Mutations in a nanobody modelled against an ABM domain-containing protein

An arginine on a β-strand was the landmark of the binding site on the target, an ABM domain-containing protein from Sphingomonadales. The starting design, a 126-residue nanobody, ran its CDR3 loop alongside this residue. All structures and outcomes were computed, with the effects of mutations inferred from predicted complexes rather than measured.

Target sequence: MAFSFLSRFRIKGECEDEFLALAREMEVLAQQEPGTLHYKFFRLAEPGMFAVHESFVDQQADEAHMAYAHNRPLIARIVDCMDGAYERELLFDLEPHPKG

Starting nanobody: QVQLVESGGGLVQPGGSLRLSCAASGSNFIVFRSGWYRQAPGKQRELVAHIRSSGITDYADSVKGRFTISRDNAKNTVYLQMNSLKPEDTAVYYCNEKYWRPPGYGDTTGEMEESWGQGTQVTVSS

Modelled complex:
Amino acid sequence: MAFSFLSRFRIKGECEDEFLALAREMEVLAQQEPGTLHYKFFRLAEPGMFAVHESFVDQQADEAHMAYAHNRPLIARIVDCMDGAYERELLFDLEPHPKG
Amino acid sequence: QVQLVESGGGLVQPGGSLRLSCAASGSNFIVFRSGWYRQAPGKQRELVAHIRSSGITDYADSVKGRFTISRDNAKNTVYLQMNSLKPEDTAVYYCNEKYWRPPGYGDTTGEMEESWGQGTQVTVSS
């Protein structure tokens, strides 16, 4: 049962190049994490707005992702680039059919 | 609920040195910027130094070359090494931590928050 979400946030204009480099590095590292199923950043249509789609085998795998020694400094630098709120929406598979 | 514990202040003669420490405790947070501020009697609190998670540092002109900020990420502790102290450095020194609290299970927002220490007195006099 995957733990998945889409997060949205704004990046300060002066930090955008740094953010993009950090995002690419995070995506590469995520490919090596055993409990991380998907990890990808996206640009949104509104200038300065970005998203990340994250999916983990469970919530504990998300916690492990954030606890990795290589990730914590990168996450901190990304957060320092952010302007305003970080909002996430949990995502659930369509199967089994929802009303479950 | 990030709590900050400052230590290392005291009385020292001009030309002396002190090392301030600020340890952050709590769970589920990521510090992204740390700093030291000071407030002398009758004056406003002013930035002394800050350090970003990237390692980039910035210092007030009055302390540049004499003070060094550093961070031990494993201990969640920021330090201020103060050398060549002058009477003008006399103040209460406060640590400041800016951190992100990721959403907990069921939450939809992460929070950027800020904590201050309670202050540690540094007195430079003969």
């Amino acid at each position: 049962m995957a733990f998945s979400f889409l997060s949205r946030f704004r990046i300060k204009g002066e930090c955008e190049d740094e953010f993009l480099a950090l995002a690419r590095e995070m995506e590469v590292l995520a490919q090596q994490e055993p409990g991380t199923l998907h990890y990808k950043f996206f640009r949104l249509a509104e200038p300065g707005m970005f998203a990340v789609h994250e999916s983990f085998v469970d919530q504990q795998a998300d916690e492990a992702h954030m606890a990795y020694a290589h990730n914590r400094p990168l996450i901190a630098r990304i957060v320092d680039c952010m302007d305003g709120a970080y909002e996430r929406e949990l995502l659930f598979d369509l199967e089994p059919h929802p009303k479950g | 609920q990030v709590q900050l514990v400052e230590s290392g202040g005291g009385l020292v003669q001009p030309g002396g040195s002190l090392r301030l420490s600020c340890a952050a405790s709590g769970s589920n947070f990521i510090v992204f910027r740390s700093g030291w501020y000071r407030q002398a009697p009758g004056k406003q609190r002013e930035l002394v130094a800050h350090i970003r998670s990237s390692g980039i540092t910035d210092y007030a002109d009055s302390v540049k070359g004499r003070f060094t900020i550093s961070r031990d990420n494993a201990k969640n502790t920021v330090y201020l090494q103060m050398n060549s102290l002058k009477p003008e450095d006399t103040a209460v020194y406060y640590c400041n931590e800016k951190y992100w609290r990721p959403p907990g299970y069921g939450d939809t927002t992460g929070e950027m928050e800020e904590s201050w220490g309670q202050g540690t007195q540094v007195t430079v006099s003969s």

Numbering is sequential along each chain, not by an antibody scheme. The binder's CDR3 made backbone hydrogen bonds to that arginine, target Arg88, and to nearby Tyr86. CDR1 and CDR2 lay against a helical stretch of the target from Arg72 to Asp80. All mutations were in the binder, and each mutant was compared with the parent sequence, the best design up to that point.

(1) With leucine in place of Phe29 in CDR1 and serine in place of Thr108 in CDR3, predicted affinity was lower. Both positions kept their backbone hydrogen bonds, to target Arg72 and Arg88 respectively. Binder Gly110, however, lost its backbone pairing with target Tyr86, which may indicate a looser fit of CDR3 along the strand.

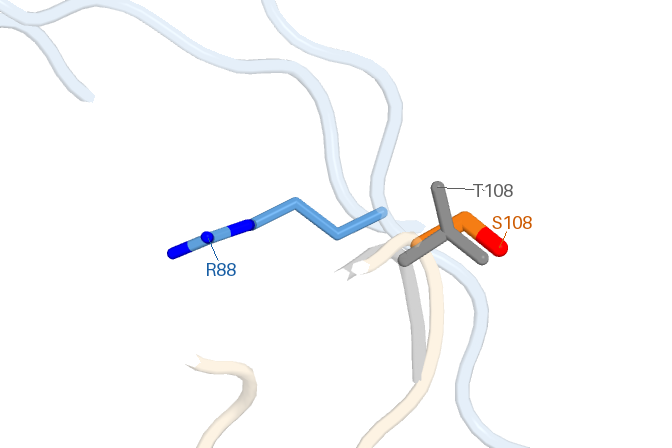
Serine in place of binder Thr108 near target Arg88, with the old side chain gray, the new one orange and the target blue. Here and below, any dashes link polar atoms that lie close in one sampled model; the description keeps to bonds found in a majority of the models.

(2) Isoleucine in place of Phe32 in CDR1, with proline in place of Thr108, left predicted affinity about the same. Isoleucine covered target Ala76, Val79 and Asp80 as the ring had. Proline kept the backbone bond to target Arg88, presumably through its carbonyl, since it has no amide hydrogen. Binder Thr109 gained a hydrogen bond to target Glu87, perhaps offsetting the lost salt bridge from binder Arg33 to target Asp80.

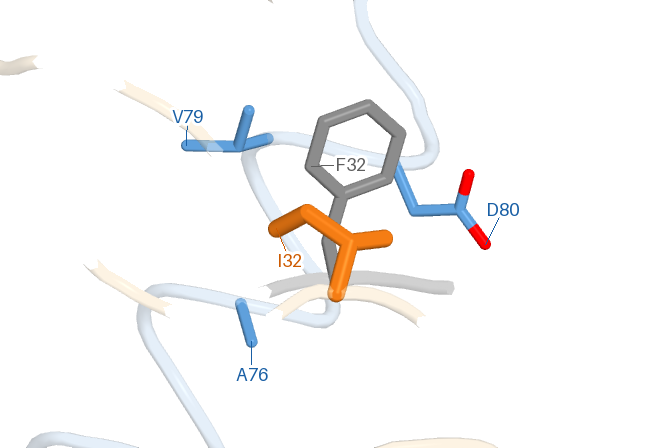
Isoleucine in place of binder Phe32, with target Ala76, Val79 and Asp80.

(3) A mutant with tyrosine in place of Phe32 and leucine in place of Ser54 in CDR2 ranked level with the parent sequence. Tyrosine preserved the ring's packing, and leucine reached target Pro73 as well as Arg77. Against this, binder Arg52 approached the like charge of target Arg77, and binder Gly110 lost its bond to the strand.

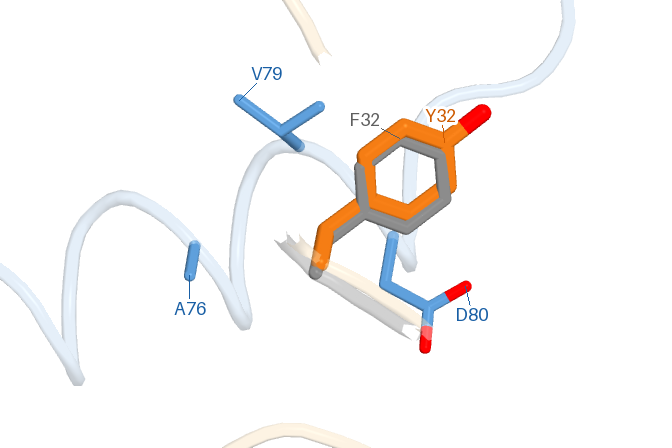
Tyrosine in place of binder Phe32, with target Ala76, Val79 and Asp80.

(4) Arginine in place of Phe32 and glutamine in place of Tyr105 in CDR3 gave a far poorer predicted binder. The old rings had rested on the target's helix and on its Phe3 and Gln59, respectively. A charged side chain may suit the patch at target Ala76 and Val79 poorly, but the mutant could not be placed reliably enough to examine this.

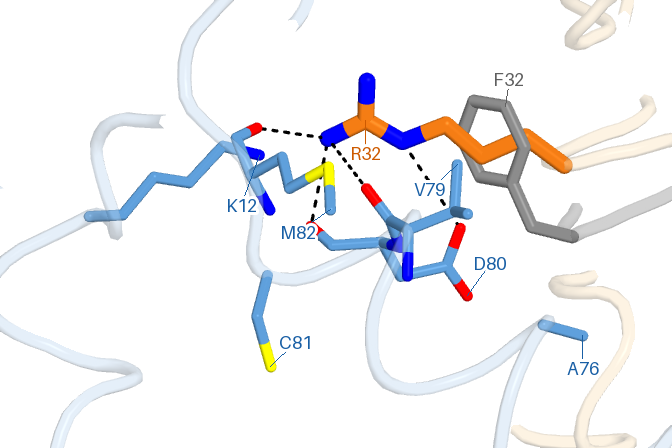
Arginine in place of binder Phe32, with target residues including Ala76, Val79 and Asp80.

(5) Valine in place of Phe29 and asparagine in place of Gly106 in CDR3 gave a better predicted binder. Valine retained the backbone bond to target Arg72, while asparagine had no stable contact where glycine had grazed target Arg88. Binder Tyr105 gained a backbone hydrogen bond to that arginine, so the benefit may have come indirectly, through loop shape. This mutant became the parent sequence.

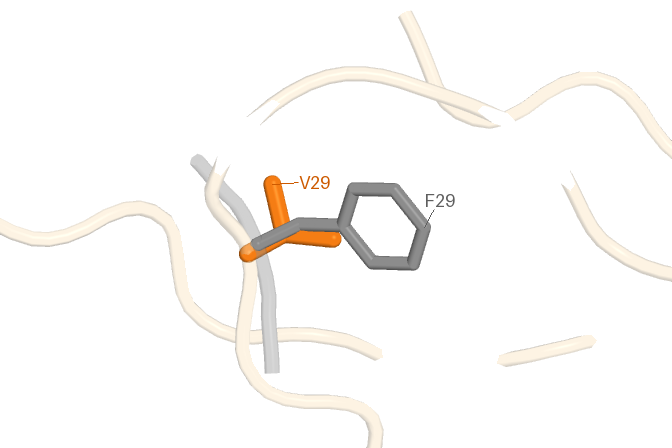
Valine in place of binder Phe29, with no target residue close enough to be drawn.

(6) The mutant carrying lysine in place of Arg33 in CDR1 and aspartate in place of Thr108 was predicted to bind more weakly. Aspartate kept the backbone pairing with target Arg88. Lysine, though still positive, lost the arginine's packing and salt bridge with target Asp80, possibly because it lacks the reach of the broad guanidinium group.

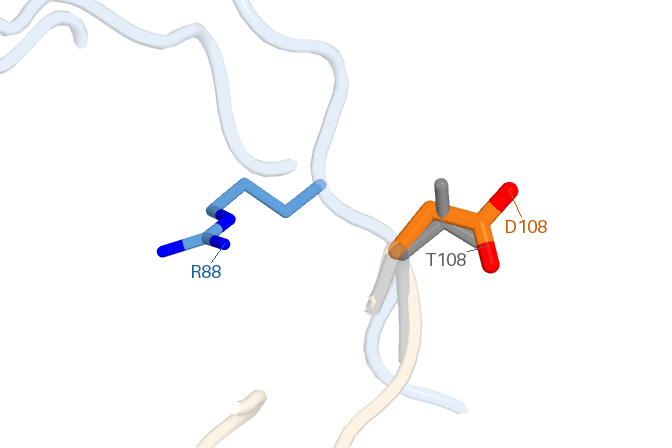
Aspartate in place of binder Thr108, with target Arg88.

(7) With methionine in place of Ile30 in CDR1 and arginine in place of Tyr105, predicted affinity was much lower. Methionine stayed on target Ile75 but left Ala76 for Met66 and Arg72. The new arginine still touched target Gln59 but lost the backbone bond to Arg88, whose charge it shared. Binder Pro103 and Gly110 also let go of target Tyr86, suggesting that CDR3 had loosened.

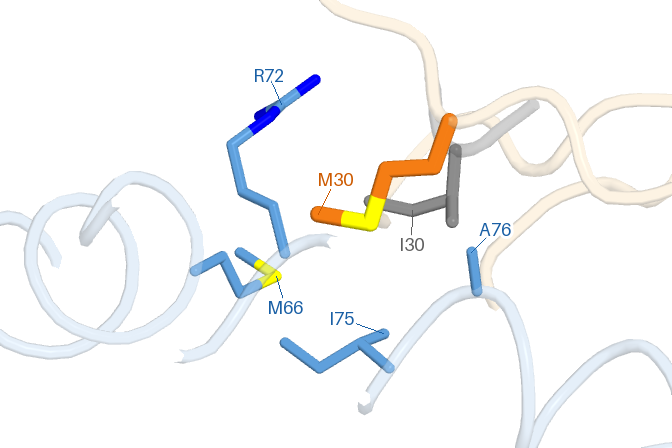
Methionine in place of binder Ile30, with target Met66, Arg72, Ile75 and Ala76.

(8) Asparagine in place of Arg52 in CDR2, with phenylalanine in place of Tyr105, ranked far lower. In the parent sequence, binder Arg52 had formed a salt bridge with target Asp80, which neutral asparagine cannot do. Phenylalanine removed only a hydroxyl from the ring beside target Gln59. The modelled complex was too uncertain to show which change mattered.

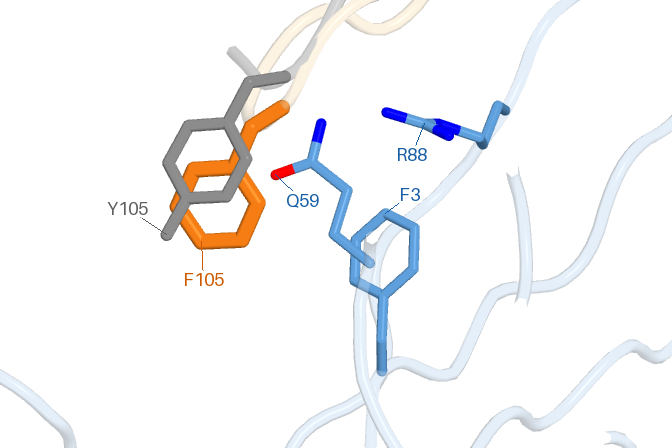
Phenylalanine in place of binder Tyr105, with target Phe3, Gln59 and Arg88.

(9) Leucine in place of Ile30 and alanine in place of Gly110 in CDR3 made a poorer predicted binder. Alanine kept the backbone bond to target Tyr86 and added packing against it. Leucine, like methionine, moved off target Ala76 toward Arg72 while holding Ile75. Isoleucine's branch close to the backbone may fit this part of the helix better.

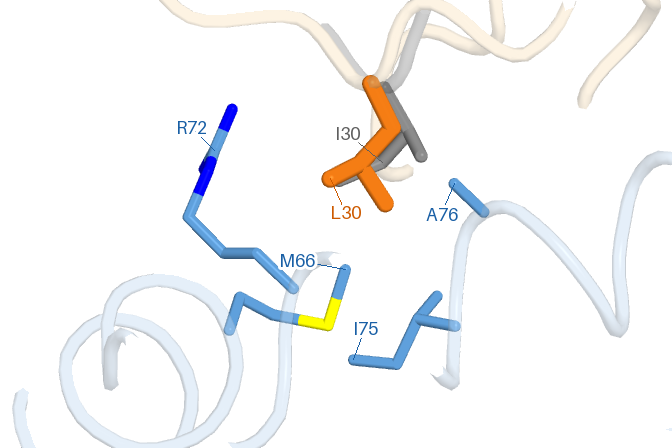
Leucine in place of binder Ile30, with target Met66, Arg72, Ile75 and Ala76.

(10) With tyrosine in place of Phe32 and alanine in place of Ser53 in CDR2, the nanobody was predicted to bind more tightly. Tyrosine lay on target Val79 and Asp80, though no longer on Ala76. Alanine gave up serine's hydrogen bond to the backbone of target Arg77 and packed against both Ala76 and Arg77. A methyl group may suit this close approach to the helix, although neither mutation was tested alone. Both entered the parent sequence.

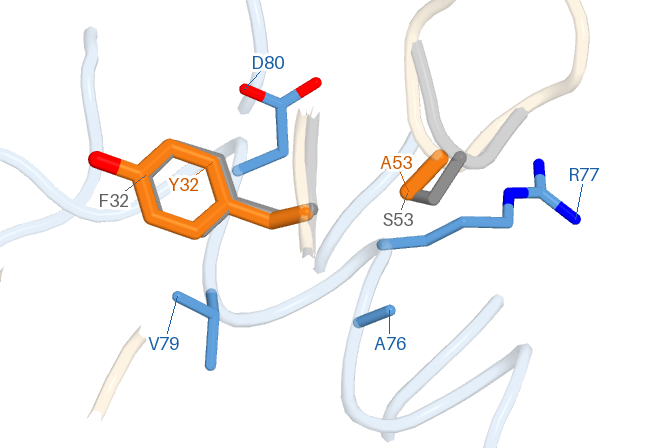
Tyrosine and alanine in place of binder Phe32 and Ser53, with target Ala76, Arg77, Val79 and Asp80.

(11) Predicted affinity was lower with threonine in place of Tyr32 and asparagine in place of Gly104 in CDR3. The shorter threonine reached target Val79 but not Asp80. The glycine's backbone bond to target Arg88 disappeared, as did those from binder Tyr105 and Asp107, despite new contacts with target Glu87. Glycine may have permitted a turn that presented the loop's backbone to the arginine.

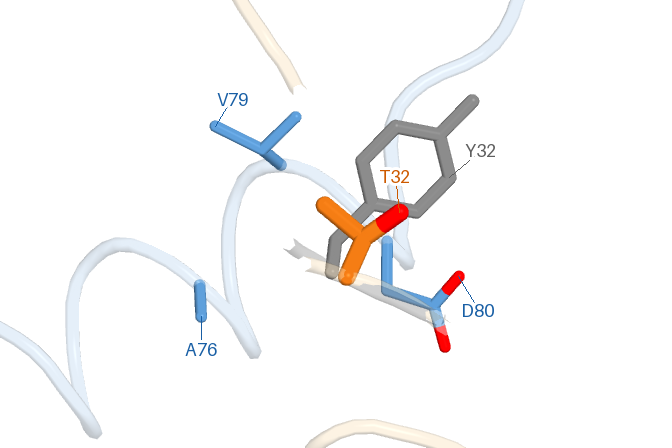
Threonine in place of binder Tyr32, with target Ala76, Val79 and Asp80.

(12) A mutant with phenylalanine in place of Tyr32 and phenylalanine in place of Trp100 in CDR3 ranked lower. The new rings kept the old partners: target Val79 and Asp80 for position 32, and Val79 and Tyr86 for position 100. Binder Arg33 stopped packing against target Asp80. The contacts explained little, though a smaller ring may fill the space between helix and strand less fully.

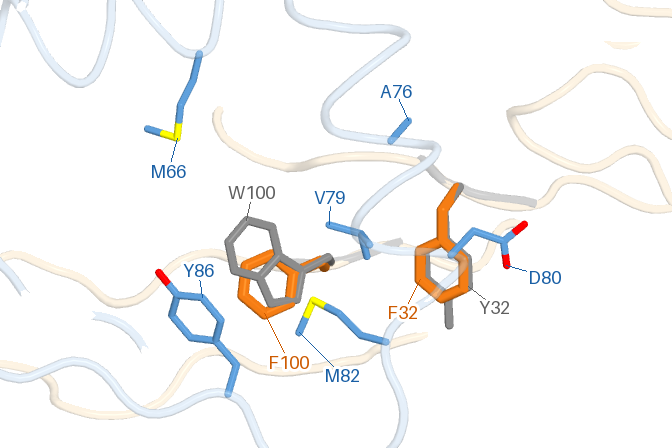
Phenylalanines in place of binder Tyr32 and Trp100, with target residues including Val79, Asp80 and Tyr86.

(13) Histidine in place of Ile30 and alanine in place of Ser54 produced a much poorer predicted binder. Histidine touched target Met66 and Ile75 but lost Ala76, as the other replacements here had. Its polar ring was probably a poor match for this nonpolar patch. Alanine only brushed target Glu18 and Arg77, whereas serine had packed against the latter.

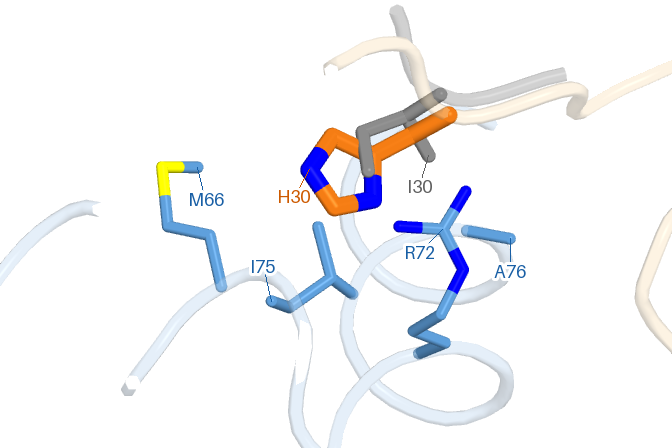
Histidine in place of binder Ile30, with target Met66, Arg72, Ile75 and Ala76.

(14) With lysine in place of Arg33 and leucine in place of Arg52, the mutant was predicted to bind far more weakly. Both arginines had formed salt bridges with target Asp80. Lysine again found no lasting contact, and leucine only grazed the aspartate, so the loss of charge pairing was a likely cause. Binder Gly110 and Met112 also lost contact with target Tyr86 and Met82, respectively.

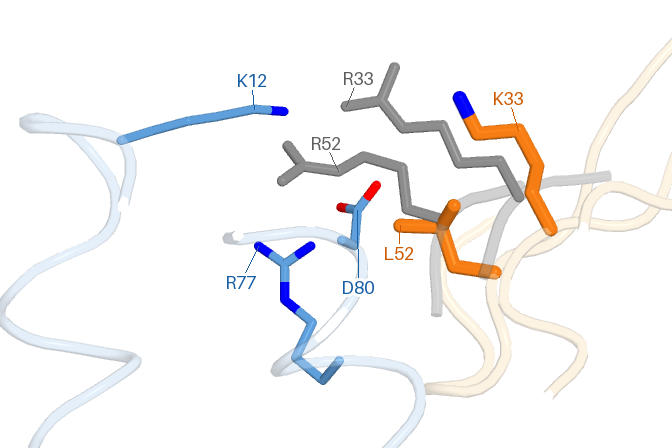
Lysine and leucine in place of binder Arg33 and Arg52, with target Lys12, Arg77 and Asp80.

(15) Aspartate in place of Val29, with isoleucine in place of Tyr32, ranked lower. The backbone bond to target Arg72 persisted, but aspartate formed no salt bridge with it. Isoleucine added target Ala76 to the packing on Val79 and Asp80. As in mutant 2, which also had isoleucine here, binder Arg33 lost its salt bridge, suggesting that a ring at position 32 helped to position it.

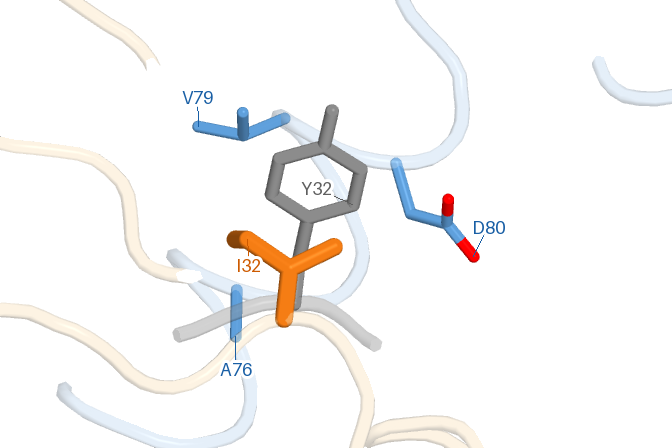
Isoleucine in place of binder Tyr32, with target Ala76, Val79 and Asp80.

(16) Predicted affinity was far lower with isoleucine in place of Ala53 and isoleucine in place of Tyr105. The nanobody shifted on the target, carrying position 53 from target Ala76 and Arg77 to Glu25, His70 and Leu74. Position 105 lost its hold on the target, and binder Ile30 left target Ile75 and Ala76. The branched side chain may have been too bulky for the space alanine had occupied.

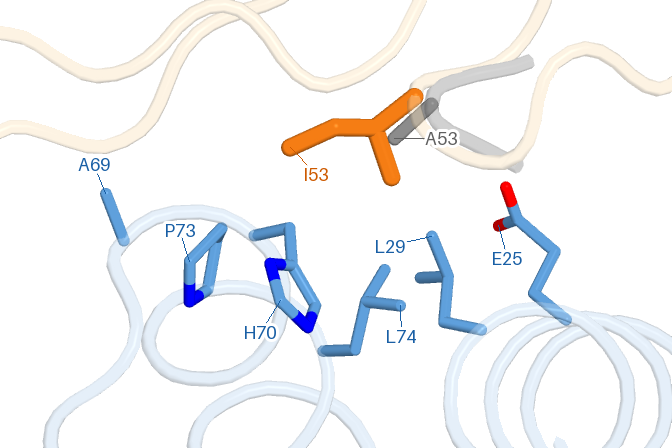
Isoleucine in place of binder Ala53, with the old binder laid onto the new pose and target residues including Glu25, His70 and Leu74.

(17) Isoleucine in place of Val31 in CDR1 and lysine in place of Met112 in CDR3 gave higher predicted affinity. Position 31 only skimmed target Ala76, before and after. Methionine had packed against target Val79 and Met82; lysine kept the Val79 packing and hydrogen-bonded to the backbone of both. Carbonyls near the end of a helix suit a positive group, which may have outweighed the nearby like charge of target Lys12. The pair was carried into the parent sequence.

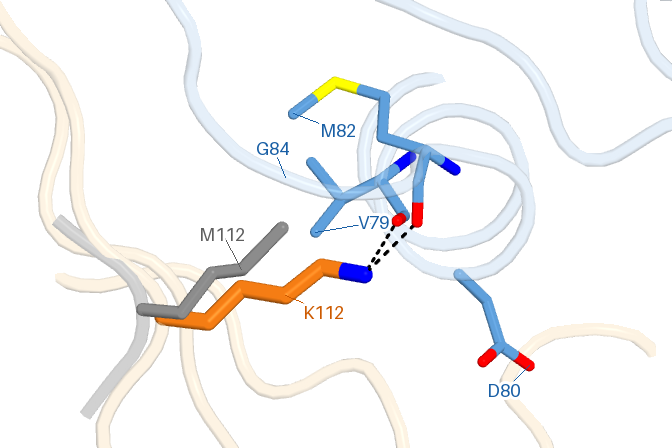
Lysine in place of binder Met112, with target Val79, Asp80, Met82 and Gly84.

(18) Asparagine in place of Ser54 and glycine in place of Tyr105 made little difference to predicted affinity. Asparagine stayed against target Arg77 and added a hydrogen bond to Glu18. Glycine gave up the ring's packing on target Phe3 and Gln59 but kept the backbone bond to Arg88, although binder Gly104 lost its own. The ring thus appeared dispensable, at least alongside this asparagine.

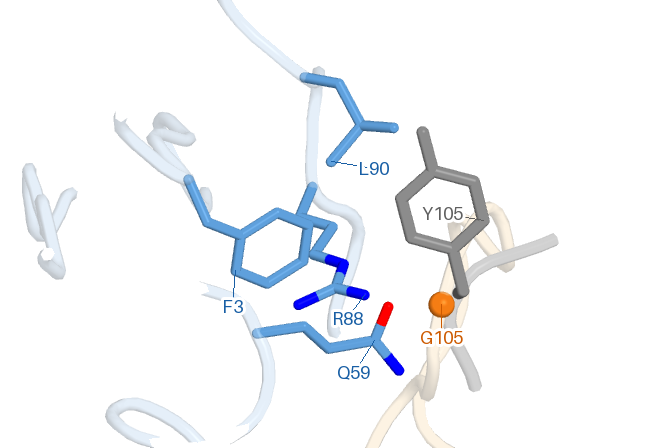
Glycine in place of binder Tyr105, with target Phe3, Gln59, Arg88 and Leu90.

(19) The mutant with isoleucine in place of Arg52 and glycine in place of Ala53 was a poorer predicted binder. The arginine had only a faint contact with target Asp80 in this parent sequence, and isoleucine packed against target Arg77 instead. Glycine hardly reached target Pro73 and Ala76, so losing the alanine's snug fit against the helix was a plausible cost.

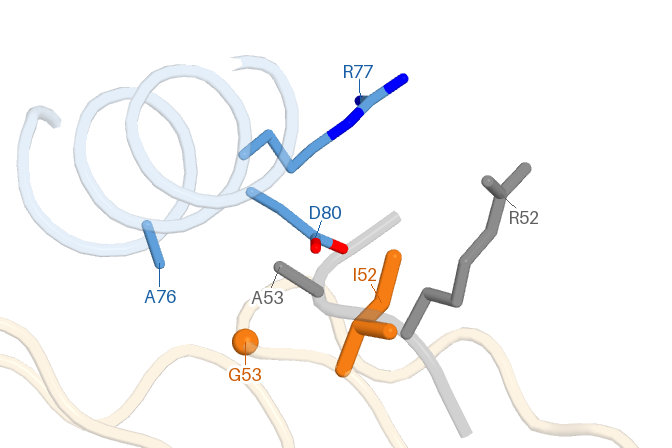
Isoleucine and glycine in place of binder Arg52 and Ala53, with target Ala76, Arg77 and Asp80.

Mutant 17 was the best design overall. It ranked far higher than the starting nanobody, and its interface was predicted with confidence. It differed from the start at Val29, Ile31, Tyr32, Ala53, Asn106 and Lys112.

Final nanobody: QVQLVESGGGLVQPGGSLRLSCAASGSNVIIYRSGWYRQAPGKQRELVAHIRASGITDYADSVKGRFTISRDNAKNTVYLQMNSLKPEDTAVYYCNEKYWRPPGYNDTTGEKEESWGQGTQVTVSS

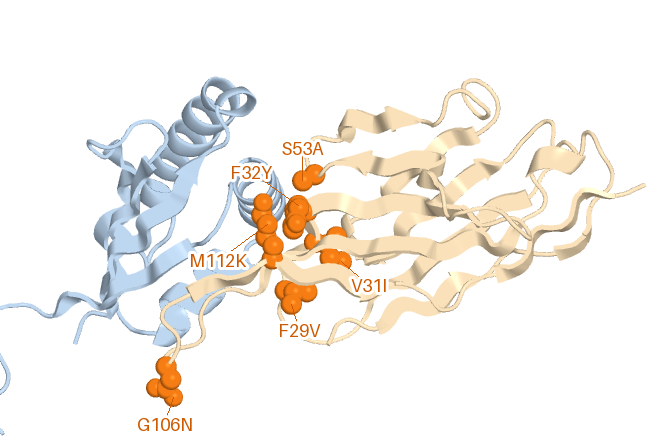
The whole final complex, with the target pale blue, the binder pale orange and side chains that differ from the start as orange spheres.

Because mutations came in pairs, the preferences at single positions remain inferences. On the target's helix, the predictions favored isoleucine at binder position 30 against Ile75 and Ala76, an aromatic ring at 32 over Val79 and Asp80, and alanine at 53 against Ala76 and Arg77. They favored arginine at binder position 33 to pair with target Asp80, and keeping Arg52 nearby. Lysine at 112 suited the backbone of target Val79 and Met82.

On the strand, the predictions favored binder Trp100 between target Val79 and Tyr86, and a CDR3 backbone able to bond with target Tyr86 and Arg88, with glycines retained at 104 and 110. Binder positions 29 and 108 bonded through their backbones whatever the side chain, and the best design had valine and threonine there. At 105, only tyrosine and glycine appeared without a large predicted loss. The changes to avoid, on these predictions, were replacing binder Ile30, putting a charged or short polar residue at 32, adding bulk at 53, removing the arginines near target Asp80, and disturbing the loop along target Arg88.